Editing a nanobody against an ArsR family regulator

The surface this nanobody covers is mostly helical, with nonpolar side chains lying among charged ones. It belongs to the target, an ArsR family transcriptional regulator from Pelagibacterium. All structures and binding outcomes here are computer predictions, not measurements.

Target sequence: MDDDSLFRALADPTRRAIFERLASGPSNASGLREGFGISQPAMSQHLGVLVGAGLVRQEREGRFVNYEVDPAGIGRIGNWLRRYQVYWPSRMADLDEVLREMDQ

Starting binder: QVQLQESGGGLVQPGGSLRLSCAASGSFTSSMIMGWYRQAPGKQRELVAAIASSGSAGYADSVKGRFTISRDNAKNTVYLQMNSLKPEDTAVYYCTAFNLRVLLEYWGQGTQVTVSS

Folding the sequences together gives this model.
């Protein structure tokens, strides 16, 4: 699994939102698609990218595939961020300021 | 603005057990992934375990079957039950929370775990 796959997985705001939704509980693709209002091929592509990056795992239950977050994938994200020296607020006191700046 | 406070570290003999706790406060949200990293002297920091609010958990291979992570969403607290401890588990253990929406990691100050006879 290469560094480019992690970047691609996290670059899309919709994919980050899908990951956050799965952090609250597992779901199949059909359930996720309704909540995001996107086509079946688009959702399948997003889930494929997340699975390929090791951030989401899938389990087959009969005819259905359920997806859930793999929280161990957080370690790979953290290592990737630190290696590329991407500017991100590391101080907790600055979080609200960063969020305000991003909304501009 | 997220504060993470670890507790439960200490000195234990090989084969023993410890339970670490970490309480989150401040602007913490339940959608954040909580977890534990550790760092031994002269080594790189490594992920030990992480858990989502759903209860979905992941572990490093080196601790699978010996460590169990759990989470109490009502108390914003994560726990790490460490059984069958080995000298190579000796490290400072850091509690973490990760906000995926903005890609921010929050860290506690760490708690020392020492496994020695």
């Amino acid at each position: 699994m290469d560094d480019d796959s992690l970047f691609r997985a996290l670059a899309d705001p919709t994919r980050r939102a899908i990951f956050e939704r799965l952090a609250s509980g597992p779901s199949n693709a059909s359930g996720l698609r309704e909540g995001f209002g996107i086509s079946q091929p688009a959702m399948s592509q997003h889930l494929g990218v997340l699975v390929g990056a090791g951030l989401v795992r899938q389990e087959r239950e009969g005819r259905f595939v359920n997806y859930e977050v793999d929280p161990a994938g957080i370690g790979r994200i953290g290592n990737w961020l630190r290696r590329y020296q991407v500017y991100w607020p590391s101080r907790m006191a600055d979080l609200d300021e960063v969020l305000r700046e991003m909304d501009q | 603005q997220v504060q993470l406070q670890e507790s439960g570290g200490g000195l234990v003999q090989p084969g023993g057990s410890l339970r670490l706790s970490c309480a989150a406060s401040g602007s913490f949200t339940s959608s954040m992934i909580m977890g534990w990293y550790r760092q031994a002297p002269g080594k790189q920091r490594e992920l030990v375990a992480a858990i989502a609010s759903s209860g979905s958990a992941g572990y490093a291979d080196s601790v699978k079957g010996r460590f169990t992570i759990s989470r109490d969403n009502a108390k914003n607290t994560v726990y790490l039950q460490m059984n069958s401890l080995k000298p190579e588990d000796t490290a400072v253990y850091y509690c973490t929370a990760f906000n995926l929406r903005v890609l921010l990691e929050y860290w506690g100050q760490g708690t020392q775990v020492t496994v020695s006879s």

Each mutant makes one edit to the template, the best design so far, and is compared with it. Residues are numbered sequentially along each chain, not by an antibody scheme.

We begin in the binder's CDR3 loop with L to R at position 103, where leucine rests against the target's L10, R16 and W88. This variant is predicted to leave the binder far less able to bind. No reliable bound structure emerges, but a positive charge probably suits neither the nonpolar neighbours nor R16.

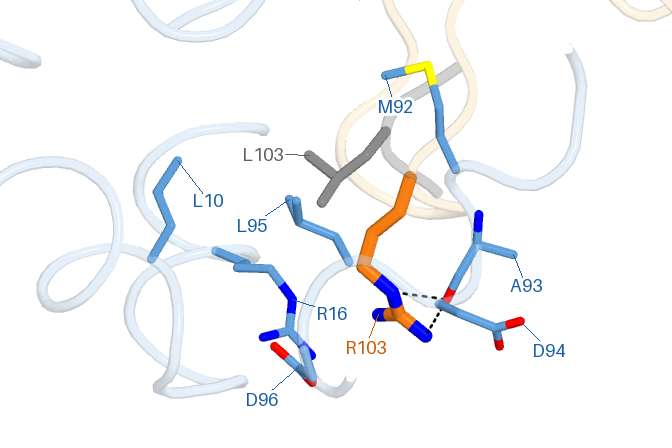
L (gray) to R (orange) at position 103, with target residues in blue, including L10, R16 and L95. The close-ups each come from a single predicted structure, whose polar contacts are dashed; the discussion ignores those that don't recur across predictions.

In CDR2, S to I at position 53 replaces a serine that hydrogen-bonds to the backbone of target A23. Carrying this edit, the binder is expected to bind like the template. Isoleucine leans on target S24, perhaps offsetting the lost bond. Ties, like losses, leave the template unchanged.

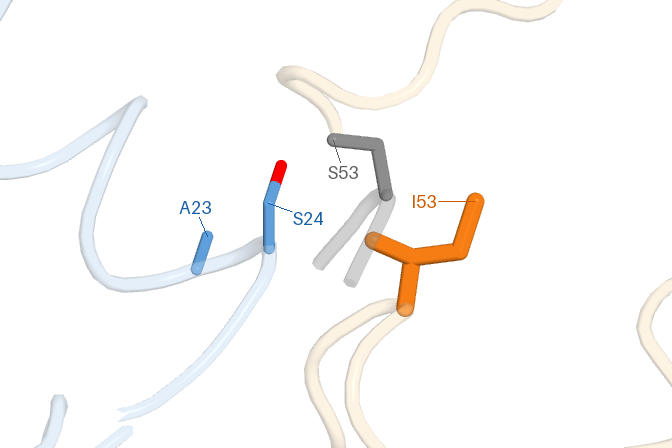
S to I at position 53, with target A23 and S24.

Next door, A to S at position 52 adds a hydroxyl to a side chain that touches target A23. If this edit is made, predicted binding is far poorer. The binder cannot be placed with confidence; one possibility is that this close contact needs a nonpolar group.

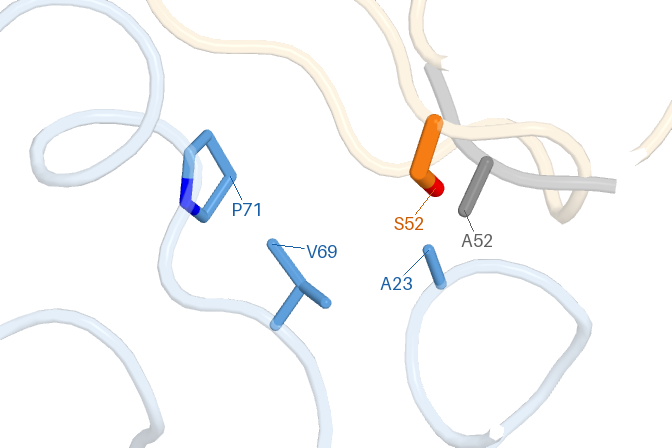
A to S at position 52, with target A23, V69 and P71.

R to N at position 101 replaces a CDR3 arginine that lies against target E20 and forms a salt bridge with it. The mutant is predicted to be less able to bind. Asparagine still hydrogen-bonds to E20, which suggests that the charge itself matters.

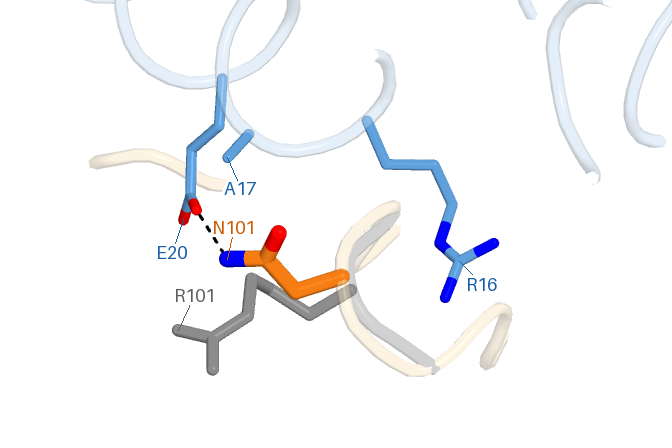
R to N at position 101, with target R16, A17 and E20.

S to R at position 53 revisits the serine bonded to target A23. With arginine, the binder is modelled to bind much as the template does. Its backbone bonds to that of A23, and it touches target S24. A backbone bond needs no particular side chain, which may explain the tolerance.

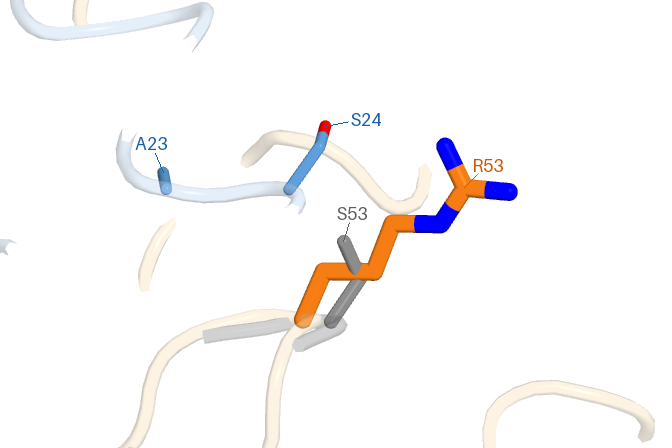
S to R at position 53, with target A23 and S24.

F to Y at position 98 alters a CDR3 ring seated on target I74 and I77. With this edit, binding is expected to be poorer. Tyrosine meets target I74 and G78, while binder L103 loses target L10. The hydroxyl may push the ring out of its nonpolar seat.

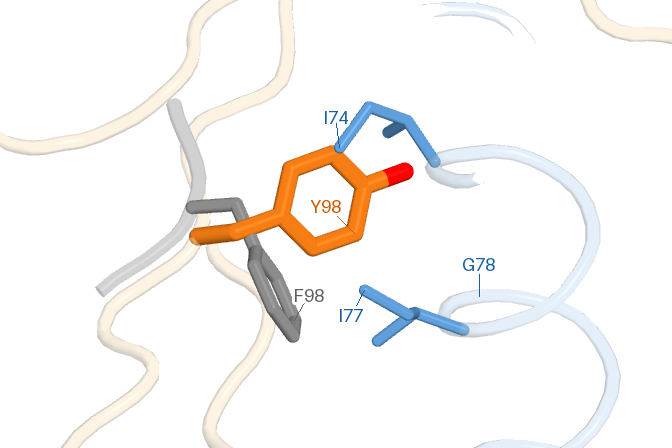
F to Y at position 98, with target I74, I77 and G78.

In CDR1, I to Y at position 33 enlarges a residue touching target I74. This variant is predicted to bind less well. Tyrosine keeps I74 and adds target A23, V69 and P71, but binder S31 loses its hydrogen bond to target E20. The ring's bulk may cost more elsewhere than it gains locally.

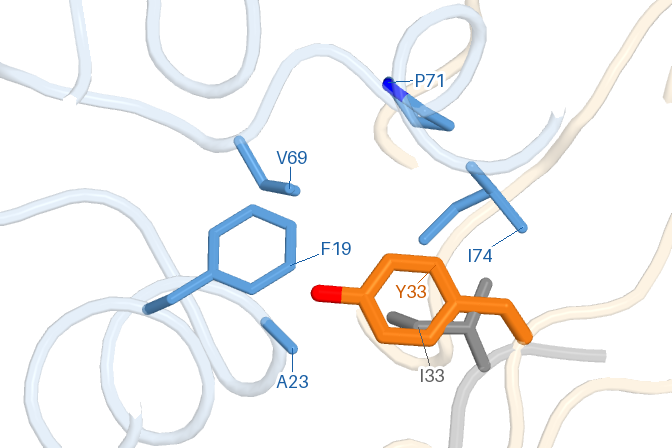
I to Y at position 33, with target A23, V69, P71 and I74.

N to S at position 99 changes a CDR3 residue with no lasting target contact. Carrying it, the binder is expected to match the template. Serine makes no stable contact either, which probably explains the indifference.

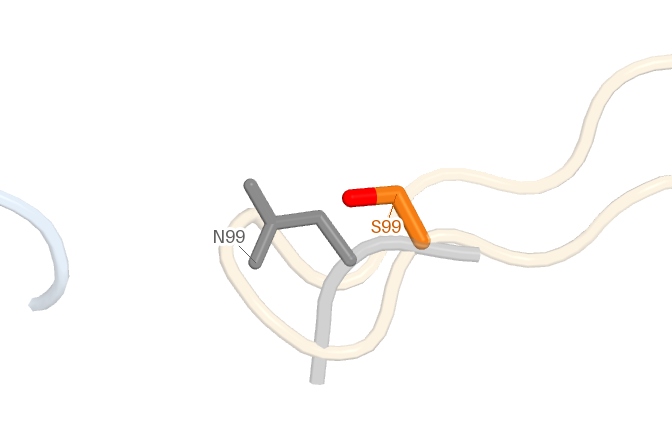
N to S at position 99, with no target residue near enough to draw.

G to S at position 58 adds a side chain where CDR2 only grazes target P71 and A72. If this edit is made, predicted binding is better. Serine hydrogen-bonds to target D70 and rests on A72, while binder I33 gains P71. It probably fills space that glycine leaves empty. This mutant becomes the template.

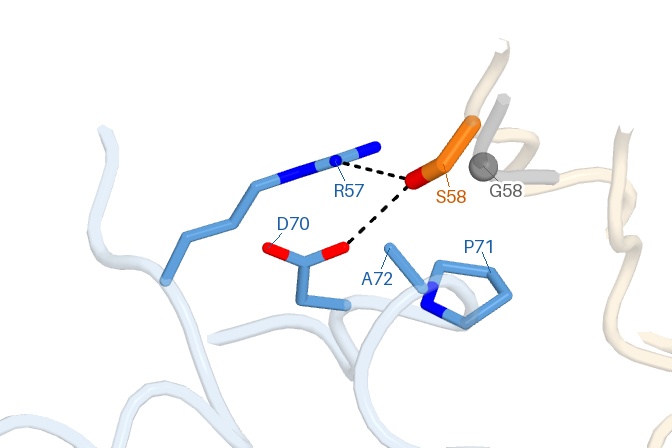
G to S at position 58, with target D70, P71 and A72.

I to V at position 33 trims the isoleucine now touching target P71 and I74. The edit is predicted to leave the binder less able to bind. Valine keeps only I74. Since tyrosine also falls short, isoleucine's size and shape seem well matched to this spot.

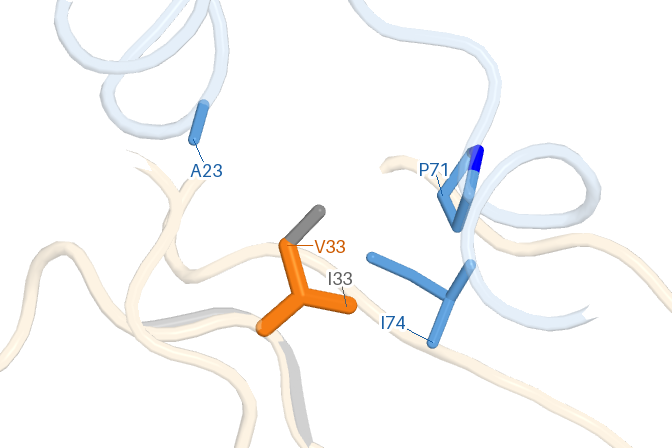
I to V at position 33, the old binder laid onto the new pose, with target A23, P71 and I74.

F to L at position 98 removes the ring lying on target I74 and I77. Carrying leucine, the binder is computed to bind worse than the template. It keeps I77 but trades I74 for target L81. Together with the tyrosine result, this suggests a preference for a wholly nonpolar ring.

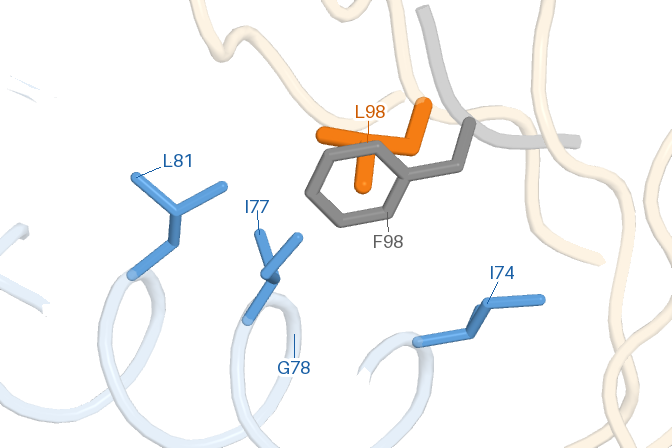
F to L at position 98, with target I74, I77 and L81.

L to M at position 103 replaces a leucine that, in this template, nestles among target L10, R16, L81 and L95. With this edit, binding is expected to be poorer. Methionine touches just target L10 and I77; its flexible, unbranched chain may fill the space less snugly.

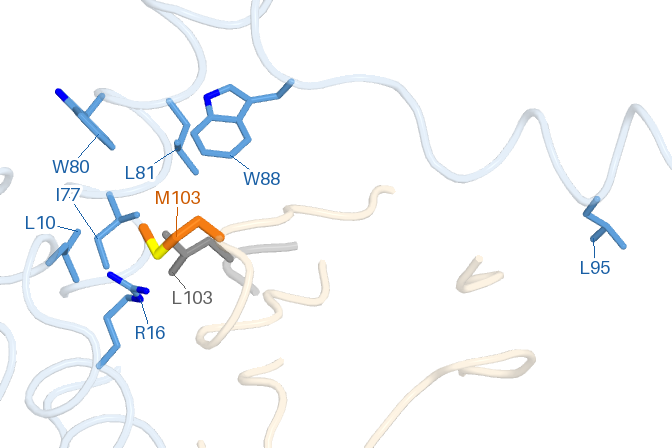
L to M at position 103, with target L10, R16, I77 and L81.

L to F at position 103 puts a ring among the same neighbours. This variant is predicted to be less able to bind. Phenylalanine retains target L10 and R16, but binder R101 loses its backbone hydrogen bond to R16. The site apparently selects for shape as well as nonpolar character.

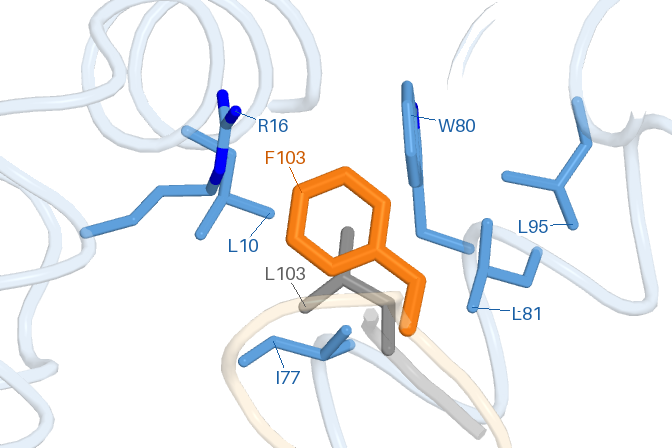
L to F at position 103, with target L10, R16, L81 and L95.

E to L at position 105 removes a CDR3 salt bridge to target R82. Carrying this edit, the binder is predicted to bind better than the template. Leucine lies against target L81, R82 and Q85, and its backbone hydrogen-bonds to Q85. The pose shifts: the binder's framework residues Y37 and R45 gain hydrogen bonds to target G78 and R82 respectively, while binder S31 loses its bond to target E20. The new packing and framework contacts plausibly outweigh the salt bridge. This edit joins S58 in the template.

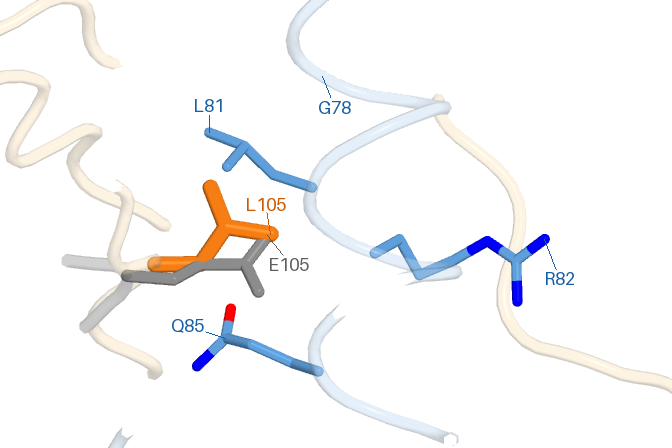
E to L at position 105, the old binder laid onto the new pose, with target L81, R82 and Q85.

S to F at position 58 replaces a serine that, since the shift, touches target I74. If this edit is made, binding is expected to be better. The ring spreads across target P71, I74 and G75, and binder I33 gains target F19. As with serine over glycine, covering more surface seems to help. This mutant becomes the template.

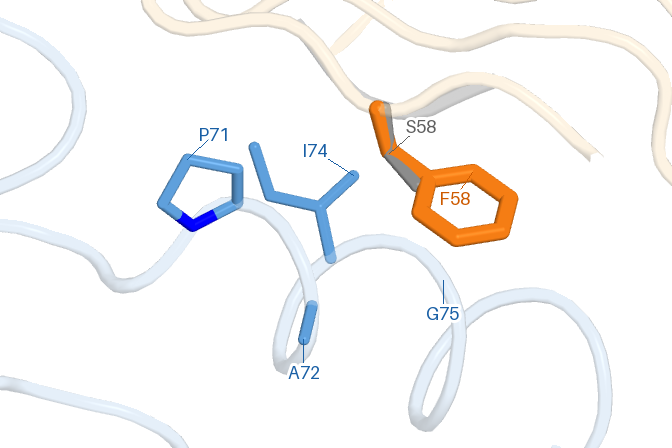
S to F at position 58, with target P71, I74 and G75.

L to M at position 104 changes a CDR3 residue resting on target M92. The variant is predicted to be about as able to bind. Methionine touches target W88 instead, apparently an even exchange of nonpolar contacts.

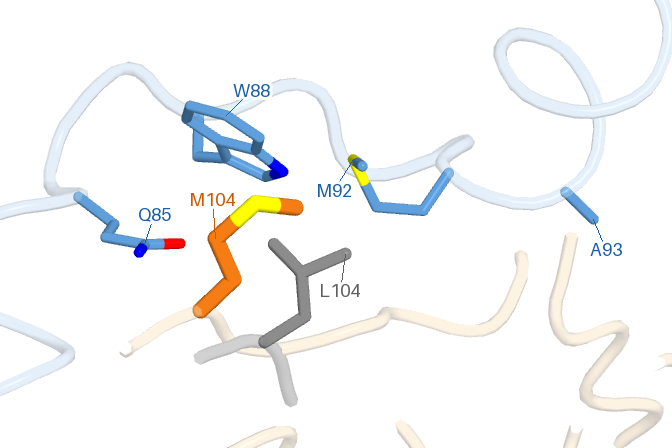
L to M at position 104, with target W88 and M92.

A to V at position 52 enlarges the alanine against target A23. With valine, the binder is modelled to bind like the template. It keeps A23 and reaches target I74, while the pose shifts, making some contacts and breaking others. Set beside serine, this suggests that a little bulk is easier to accommodate than polarity.

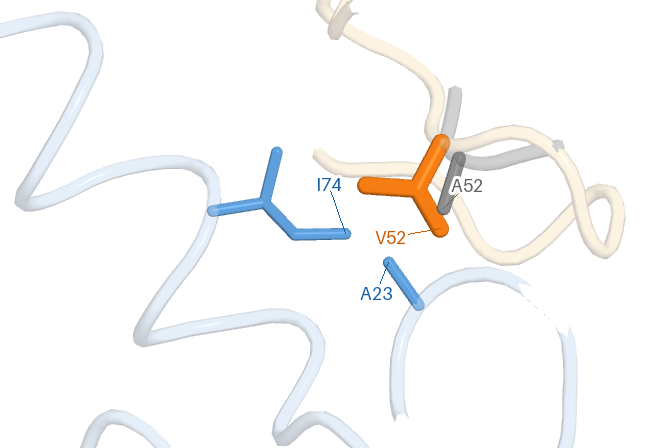
A to V at position 52, with target A23 and I74.

S to L at position 56 replaces a CDR2 serine that only brushes target V69, P71 and I74. With this edit, predicted binding is comparable. Leucine settles on V69 and P71, but losses elsewhere, including binder R101's salt bridge to target E20, may cancel the gain.

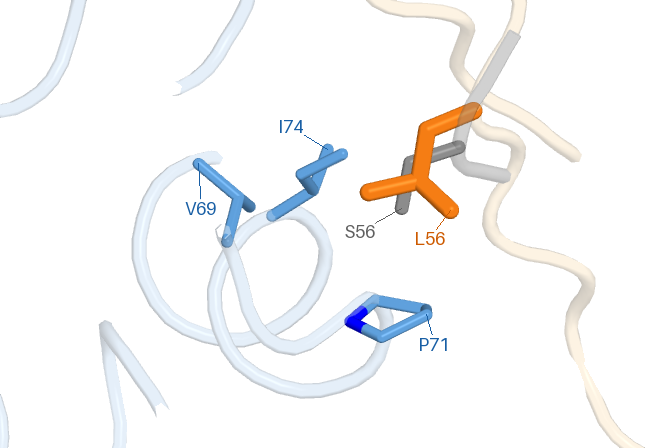
S to L at position 56, with target V69, P71 and I74.

L to T at position 104 swaps the leucine on target M92 for a small polar residue. The edit is expected to leave the binder about as able to bind. Threonine hydrogen-bonds to target Q85, so this position appears to have alternative partners.

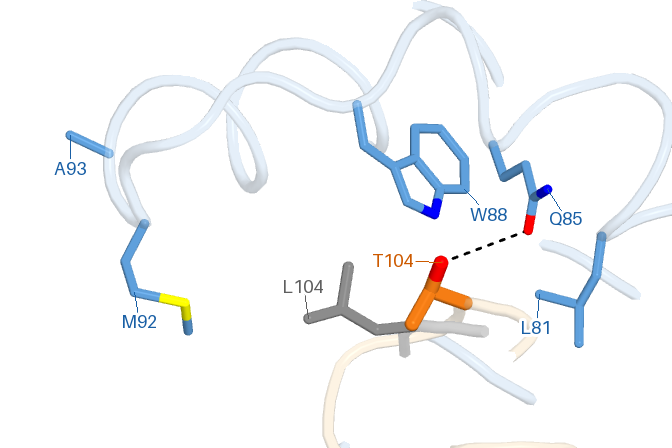
L to T at position 104, with target Q85 and M92.

The best design carries G to F at position 58, reached by way of serine, and E to L at position 105. It is predicted to bind far better than the starting binder, with a confidently modelled interface.

Final binder: QVQLQESGGGLVQPGGSLRLSCAASGSFTSSMIMGWYRQAPGKQRELVAAIASSGSAFYADSVKGRFTISRDNAKNTVYLQMNSLKPEDTAVYYCTAFNLRVLLLYWGQGTQVTVSS

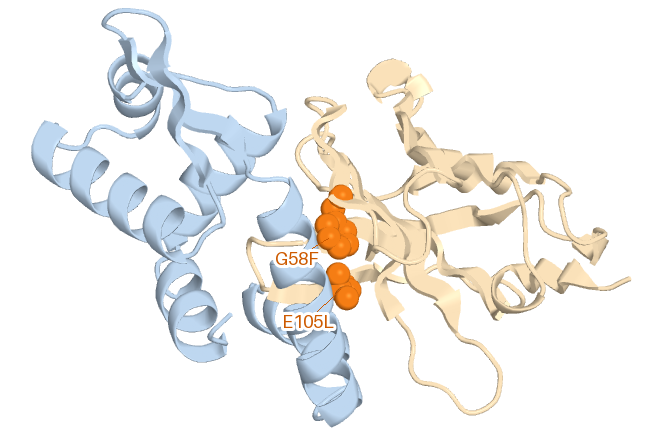
The final complex, with the target pale blue, the binder pale orange and side chains that differ from the start as orange spheres.

The predictions favor a binder that lays well-fitted nonpolar side chains along the target's helical stretch from P71 to Q85: phenylalanine at binder positions 58 and 98, isoleucine at 33, and leucine at 103 and 105. They also favor arginine at 101, opposite target E20, and a small nonpolar residue at 52, against target A23. Binder positions 53, 56, 99 and 104 tolerate the substitutions tried, without clear gain. The edits to avoid, by these predictions, are above all a positive charge at 103 or a hydroxyl at 52, followed by removing the charge at 101 or reshaping the side chains at 33, 98 and 103.